The starting design was a nanobody (VHH) of 118 residues, modelled against tRNA pseudouridine synthase B from Bacteroidota. Its CDR1 and CDR3 loops rested on strands of the target, while CDR2 lay against a short helical segment nearby.

Target sequence: MNFKTGEVLYFNKPLEWTSFNLVAKVRGALRKKLNVKKIKVGHAGTLDPLATGVMIICTGKATKRIEEFQYQTKEYIANIKLGATTPSYDLEHEIDATYPTSHLTKELVEKTLKSFIGEIQQIPPSFSACKIEGKRAYDLARKGEEVNLKPKLLVIDDIELLDCNLPDISIRVVCSKGTYIRALARDIGEALNSGAHLTGLIRIRVGNITLDDCMDPDNFYEWLDSQEIEEE

Starting nanobody sequence: QVQLVESGGGMVQPGGSLRLSCAASGFTFRFSIMSWVRRAPGKGPEWVSTISFDGRKINYADSVKGRFTISRDNAKNTLYLQMNSLKPEDTALYYCAAEDLVLNRYHWGQGTQVTVSS

Folding the sequences together gives this model.
Amino acid sequence: MNFKTGEVLYFNKPLEWTSFNLVAKVRGALRKKLNVKKIKVGHAGTLDPLATGVMIICTGKATKRIEEFQYQTKEYIANIKLGATTPSYDLEHEIDATYPTSHLTKELVEKTLKSFIGEIQQIPPSFSACKIEGKRAYDLARKGEEVNLKPKLLVIDDIELLDCNLPDISIRVVCSKGTYIRALARDIGEALNSGAHLTGLIRIRVGNITLDDCMDPDNFYEWLDSQEIEEE
Amino acid sequence: QVQLVESGGGMVQPGGSLRLSCAASGFTFRFSIMSWVRRAPGKGPEWVSTISFDGRKINYADSVKGRFTISRDNAKNTLYLQMNSLKPEDTALYYCAAEDLVLNRYHWGQGTQVTVSS
């Protein structure tokens, strides 16, 4: 292994960690193991704190490959509560509104999900890393400033209903770069004449990289000690 | 409504073979991590083997490595354990277990008895 010339590492990000927490752990461990003051470490696609799953971490010169991974197709398992929203459309915030659910059936849900397959226009959620004139949307929303988010054209390659115990559903989503599953949940809820928010999210694949390729961050120090490190 | 039903256990002489099956229903089998766990008389549970949801990653306990083969058929919602070169110490109740990634739960079967004796 040569972390300065570059390695690409695959982690299963734990629940409630930020993407920066994982990067910081990897950088700190490498600085200590290699006895160096600095090493480049970056991630190839943010996961929200309440999401888990595939996180690609690049070291050294491999950080130049980050954009390559960001353009890969993503696959998720999402758990969605119908009939209620939160400001962020996940559990980071408390429920802010409730909606009727008595009209919902499995058949209606399946038909509605299929209508999202293909090219869609999606407005990113207000609590997102999407930038407006150099500022992140969640920074502006936290300050109470007006946020005008423009729709983005995205591709949903597939959506599959995995479980339906109304008002709770679980879905599989295969999608392009820049898709916000929180915004997809919002839009599904609206299309059902109701509301929705995420109650769980797992990124199970980035391109050819699956959860099977990933290590638990808790095992990283032990794994690193077992590796043959090239000089320099 | 979730069910994991093991079968294929029985009595066999040392050096013999058995094939265990676990039929799954009521959850999304193809998005589950499947394991075999065994419990010998008077002992606690011992992990035997695990297979990932797409079958790309397989692990065995040292005590069975080289003798047992785990496999799955996602089209039939079935987990298998081929047990060769069986030893008396393999005598146990064998359980099928699922880590359900969709529902974030564990599911367990009732177990099937394997007895290895001369």

Residues are numbered sequentially along each chain, without an antibody numbering scheme. All structures and effects came from structure prediction, and none was confirmed by experiment.

In CDR1, binder F31 sat against target I77, L162, R172 and I204, a largely nonpolar patch. Binder R30 formed a salt bridge with target E160, despite lying near the positive R172, and binder T28 hydrogen bonded to the backbone of target L162. In CDR3, V102 shared target I77 and L162 with F31, and L103 leaned on target D163. CDR2 faced an acidic stretch: binder S52 hydrogen bonded to target D212, F53 touched target L211, D54 lay near target D212, and R56 made a hydrogen bond to target T210 and a salt bridge to target D213. Each variant was built on, and compared with, the best design up to that point, called the baseline.

The first variant, S52G/D54A in CDR2, raised predicted affinity. Glycine gave up the serine's hydrogen bond to target D212, while alanine removed a negative charge from beside that aspartate and settled against it. Binder residues 53 to 56 now made backbone hydrogen bonds with D212. Less repulsion and less bulk plausibly let the loop close around the aspartate, although the two contributions were not separated. Both replacements entered the baseline.

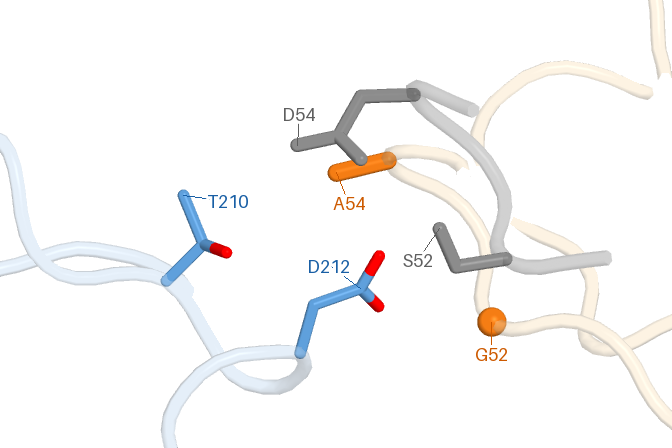
S52G/D54A beside target T210 and D212, with old side chains in gray, new ones in orange and target residues in blue. Throughout, dashed lines are the polar contacts of just the one model drawn; the text counts only contacts that most of the models share.

With F31K/A54Y, the modelled interface deteriorated severely. The nanobody could not be placed reliably, so no new contacts could be assigned. Lysine put a charge where phenylalanine had covered target I77, L162 and I204, which was a likely cost, but the bulky tyrosine in CDR2 may also have contributed. The variant was set aside.

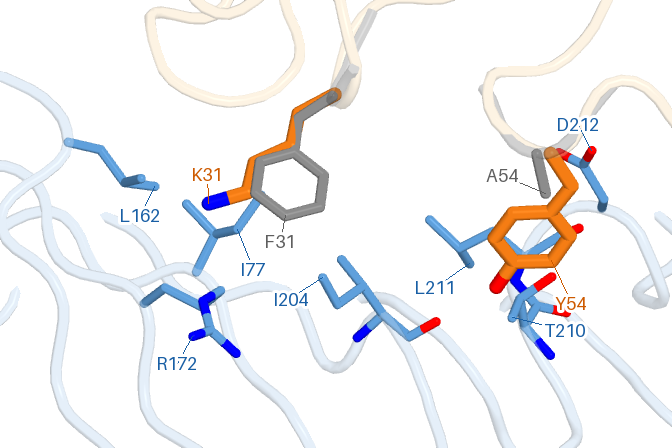
F31K/A54Y laid onto the earlier design's pose, with target I77, L162, R172, I204 and D212.

R30K/G52D/F53Y came out far behind in the prediction and likewise lacked a dependable binding orientation. Lysine preserved the charge that had paired with target E160, and tyrosine preserved the ring that had met target L211. Aspartate at binder position 52 was the sharper chemical change, bringing an acid back near target D212. It was therefore a reasonable suspect, though it was never tested alone.

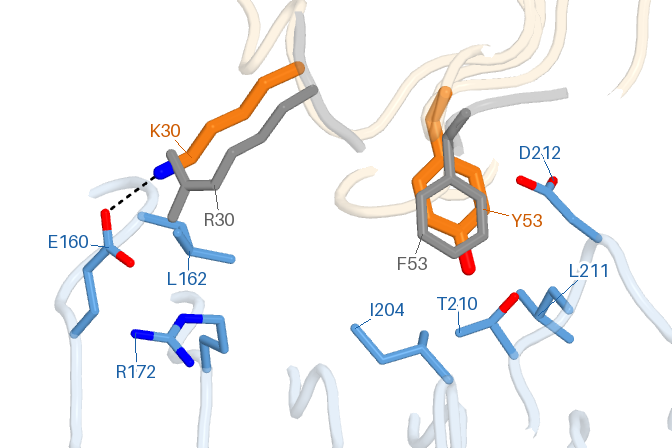
R30K and F53Y with target E160, R172, L211 and D212.

A54K left predicted affinity essentially unchanged. Like alanine, the lysine lay against target D212 and kept the backbone hydrogen bond, and it also reached target T210. The position could apparently accommodate a long side chain, but a positive charge beside the aspartate yielded neither a salt bridge nor an advantage. The baseline kept alanine.

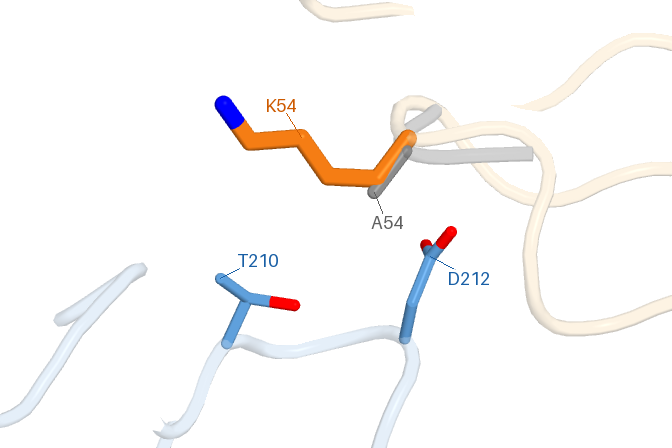
A54K next to target T210 and D212.

The predicted effect of A54Y/R56N was negative. Tyrosine retained the backbone bond to target D212, touched T210 and added a hydrogen bond to target E75. Asparagine, however, only grazed the target, whereas arginine had bonded to T210 and D212 and paired with D213. Those losses may have outweighed anything the tyrosine offered, and neither replacement was kept.

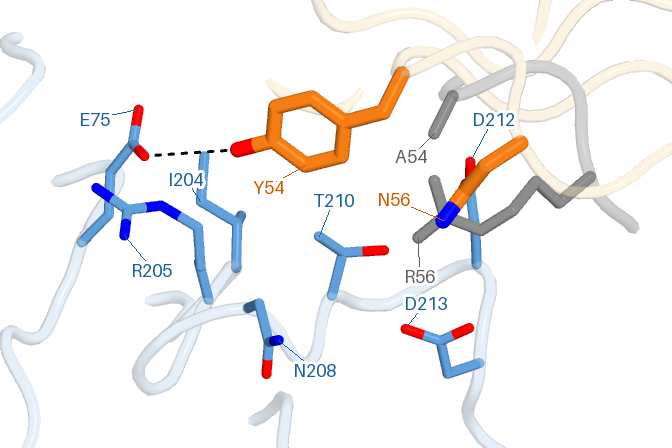
A54Y/R56N with target E75, T210, D212 and D213.

R56K/L101K/L103R improved the modelled interface. In CDR3, arginine kept the contact that leucine had made with target D163 and added a salt bridge, a natural match for an acidic partner. Binder K56 lost the hydrogen bond to target T210 but held on to D212 and D213. Binder position 101 remained marginal, with lysine just brushing target I202. The new charge pair was the likeliest explanation, but the three replacements were tested together and all were carried forward.

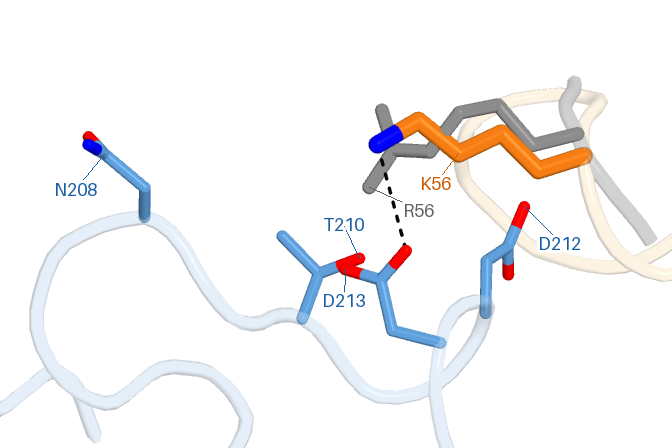
R56K among target N208, T210, D212 and D213.

Under F53H/R103L, predicted affinity fell. Histidine kept the backbone bond to target D212 but lacked the contacts that phenylalanine made with target I204 and L211 in this baseline. Leucine still touched target D163 but could not form the salt bridge. Since both loops lost something, the decline could not be assigned to either replacement, and the baseline stood.

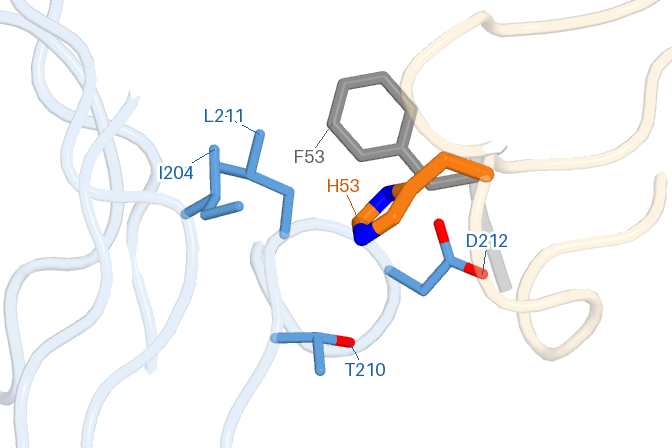
F53H near target I204, T210, L211 and D212.

The single replacement F31E had a strongly negative predicted effect and left the nanobody's placement uncertain. Here the responsible position was unambiguous. Phenylalanine had spanned target I77, L162, R172 and I204, and a carboxylate, which is costly to remove from water, was presumably a poor substitute on so nonpolar a surface, even with R172 available as a partner.

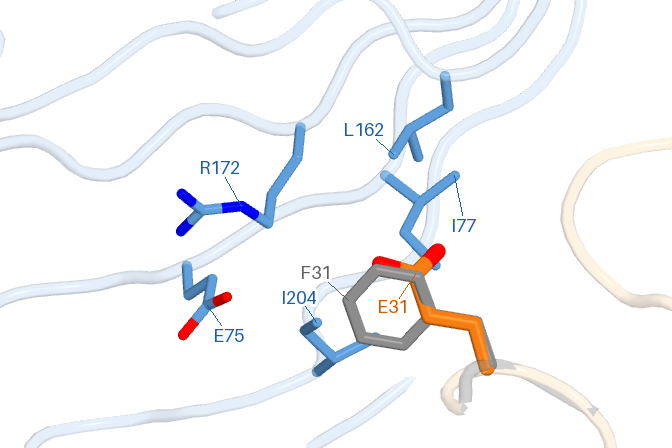
F31E laid onto the earlier design's pose, with target I77, L162, R172 and I204.

E99K/K101L, both in CDR3, came out ahead in the prediction and became the baseline. The contacts did little to explain this. Binder position 99 had no persistent target partner before or after, the restored leucine only skimmed target I77, I202 and L211, and binder R103 lost its close packing against target D163 while keeping the salt bridge. Leucine may have suited its nonpolar surroundings, or the charge reversal at 99 may have acted at a distance on this acidic site.

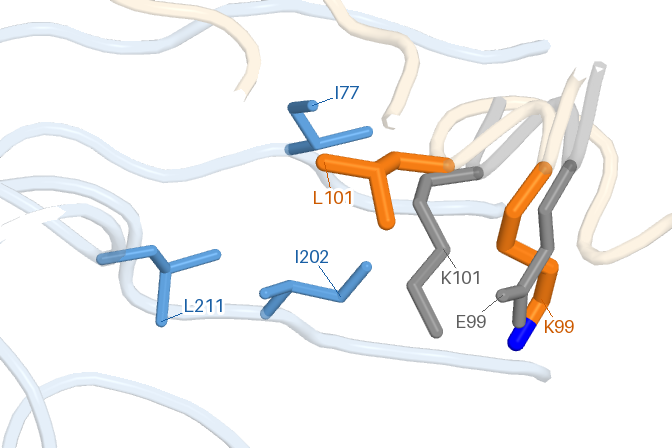
E99K/K101L with target I77, I202 and L211.

R30N/K56N caused a steep fall in predicted affinity. Binder N30 made no lasting contact where arginine had paired with target E160. Binder N56 still lay against target D212 and kept its backbone bond, but the salt bridge to D213 was gone. The short neutral amides thus removed charge pairs from both CDR1 and CDR2, suggesting that at least one of these pairs mattered considerably.

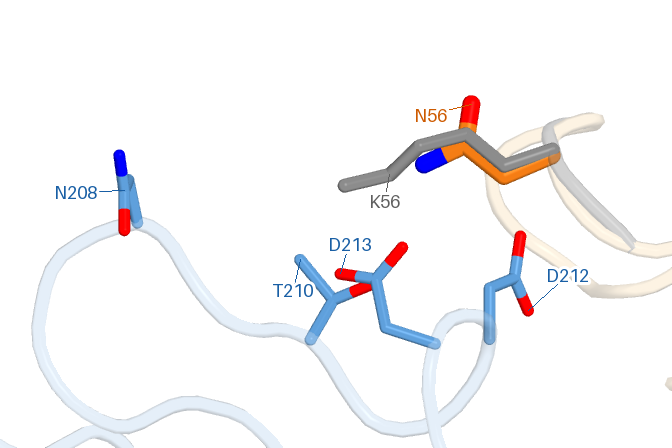
K56N beside target T210, D212 and D213.

For T28I/F53H/A54D, the modelled interface deteriorated sharply, and no trustworthy arrangement of the complex emerged. In the baseline, binder T28 had only slight contact with target L162, while F53 and A54 both made backbone bonds to target D212. Returning aspartate to position 54 probably revived the repulsion with D212, although the other two replacements could not be excluded as contributors.

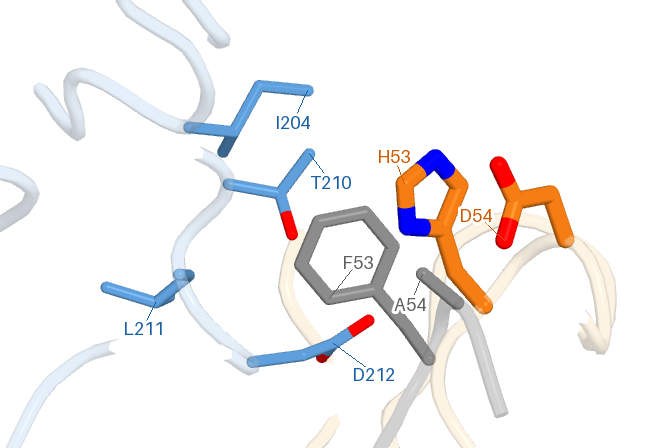
F53H and A54D with target I204, T210, L211 and D212.

L101Y came out behind in the prediction. Tyrosine pressed against target I202 and L211, which leucine had scarcely reached, so the contacts alone did not account for the decline. The larger ring may have disturbed CDR3 or placed its hydroxyl unfavorably. Fuller contact was no guarantee of a better prediction, and leucine stayed.

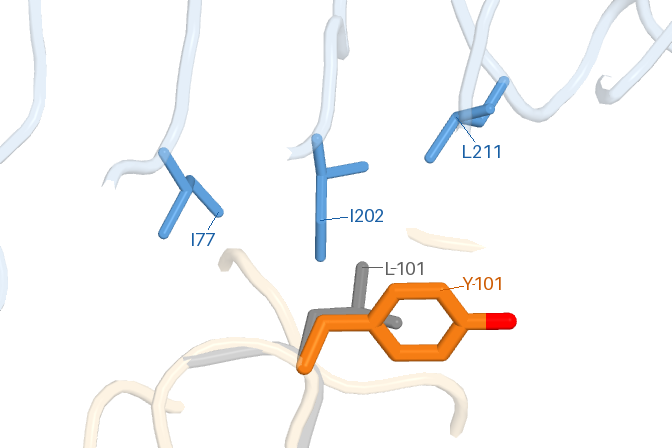
L101Y facing target I77, I202 and L211.

The pair R30Y/F53V had a large negative predicted effect. Tyrosine gave up the salt bridge to target E160 and found no steady partner in its place. Valine kept the backbone bond to target D212 but no longer reached L211. In CDR3, binder V102 also lost a backbone hydrogen bond that it made to target N79 in the baseline, which suggested that the disturbance had spread beyond the replaced positions.

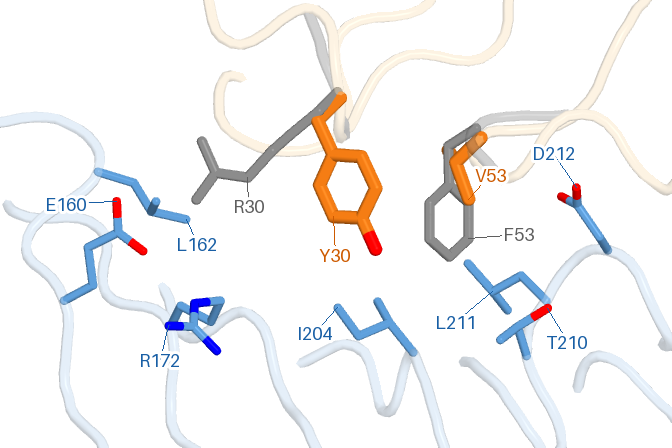
R30Y/F53V with target E160, R172, L211 and D212.

G52H/L101Y/R103H finished far behind the baseline in the prediction, with a complex too uncertain for its contacts to be read. Histidine at binder position 52 may have crowded the loop around target D212, and at 103, being mostly uncharged, it was unlikely to sustain the salt bridge with target D163. L101Y had already been unfavorable alone, so all three could have contributed.

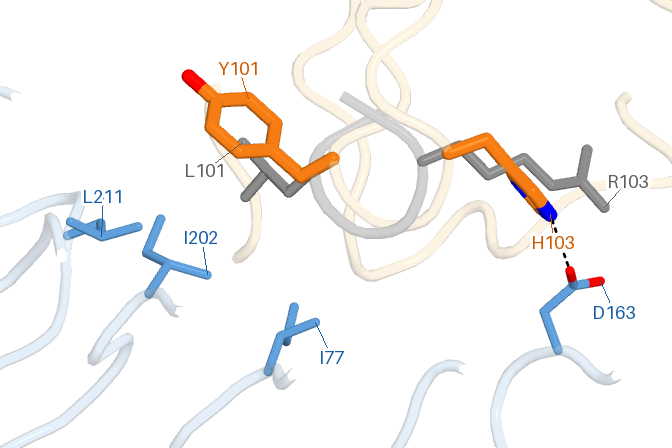
L101Y and R103H with target I77, D163, I202 and L211.

With R30Q/F31M/A54V, predicted affinity again fell far below the baseline. Glutamine lost the pairing with target E160, and methionine covered target I77 and I204 but missed L162 and R172. Valine behaved much as alanine had. Elsewhere, binder K56 gained packing against target D213, but the hydrogen bonds from binder K57 to the backbone of target C214 and from binder V102 to target N79 disappeared. A weakened CDR1 anchor seemed the likeliest cause.

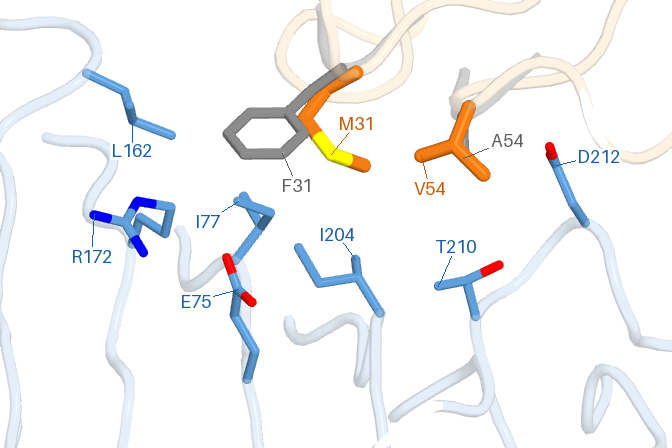
F31M and A54V with target I77, L162, R172, I204 and D212.

F53H alone had a positive predicted effect and entered the baseline. Histidine rested against target I204 instead of L211 and kept the backbone bond to D212, while binder K57 gained a backbone bond to the same aspartate. The smaller ring may have let CDR2 fit more closely. In hindsight, the earlier declines involving F53H probably owed more to the accompanying replacements, although F53H/R103L had been built on a different baseline.

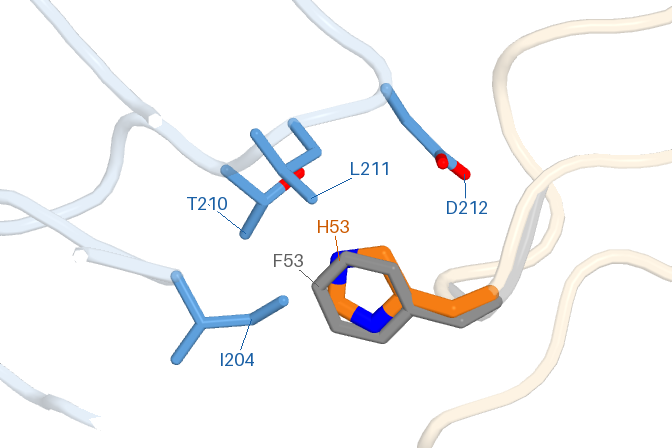
F53H beside target I204, T210, L211 and D212.

With H53K, the modelled interface deteriorated greatly, and histidine was retained. Lysine touched target L211 rather than I204 and kept its own backbone bond to D212, but binder K57 lost the bond it had just gained. A flexible, charged chain presumably supported the loop less well than a compact ring.

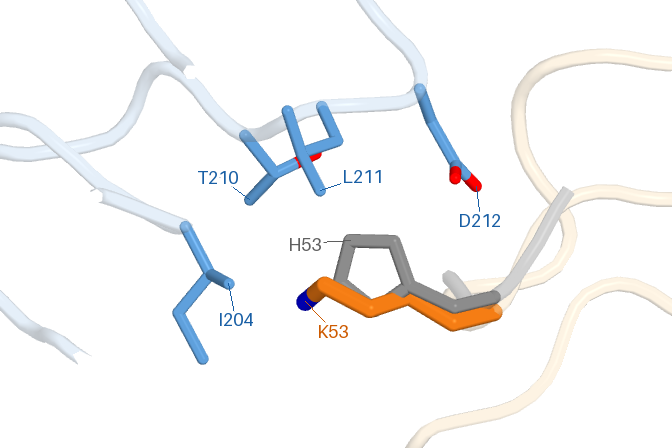
H53K beside target I204, T210, L211 and D212.

The best design overall was therefore the variant produced by F53H alone. Relative to the start it carried S52G/F53H/D54A/R56K/E99K/L103R, and it came out far ahead in the prediction, with a confidently modelled interface.

Final nanobody sequence: QVQLVESGGGMVQPGGSLRLSCAASGFTFRFSIMSWVRRAPGKGPEWVSTIGHAGKKINYADSVKGRFTISRDNAKNTLYLQMNSLKPEDTALYYCAAKDLVRNRYHWGQGTQVTVSS

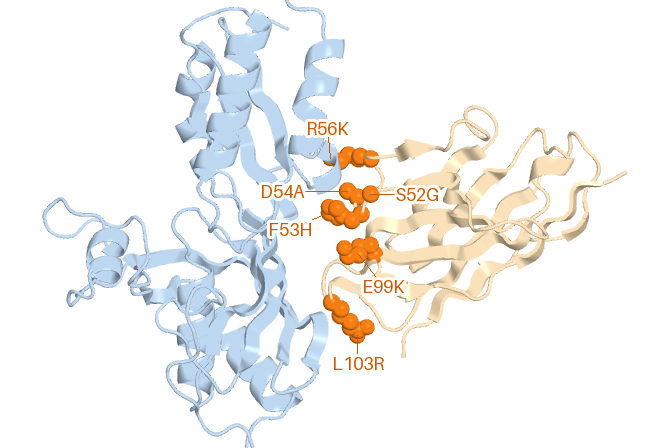
The whole final complex, with the target in pale blue, the binder in pale orange and the side chains that differ from the start as orange spheres.

Taken together, the predictions favored a nonpolar center flanked by positive charges. Binder F31, supported by V102, covered the target patch around I77 and L162, while binder R30, K56 and R103 paired with target E160, D213 and D163, respectively. Every variant that removed one of these charges fell behind, though none tested such a loss alone. In CDR2, the favored arrangement held target D212 through backbone hydrogen bonds from binder residues 53 to 57, with glycine at 52, a ring at 53 (preferably histidine) and alanine or lysine at 54. Lysine at 99 and leucine at 101 were favored as a pair, despite little direct contact. The predictions argued against a charge at 31, lysine at 53 and tyrosine at 101 and, less directly, against bulk at 52 or an acidic side chain beside target D212.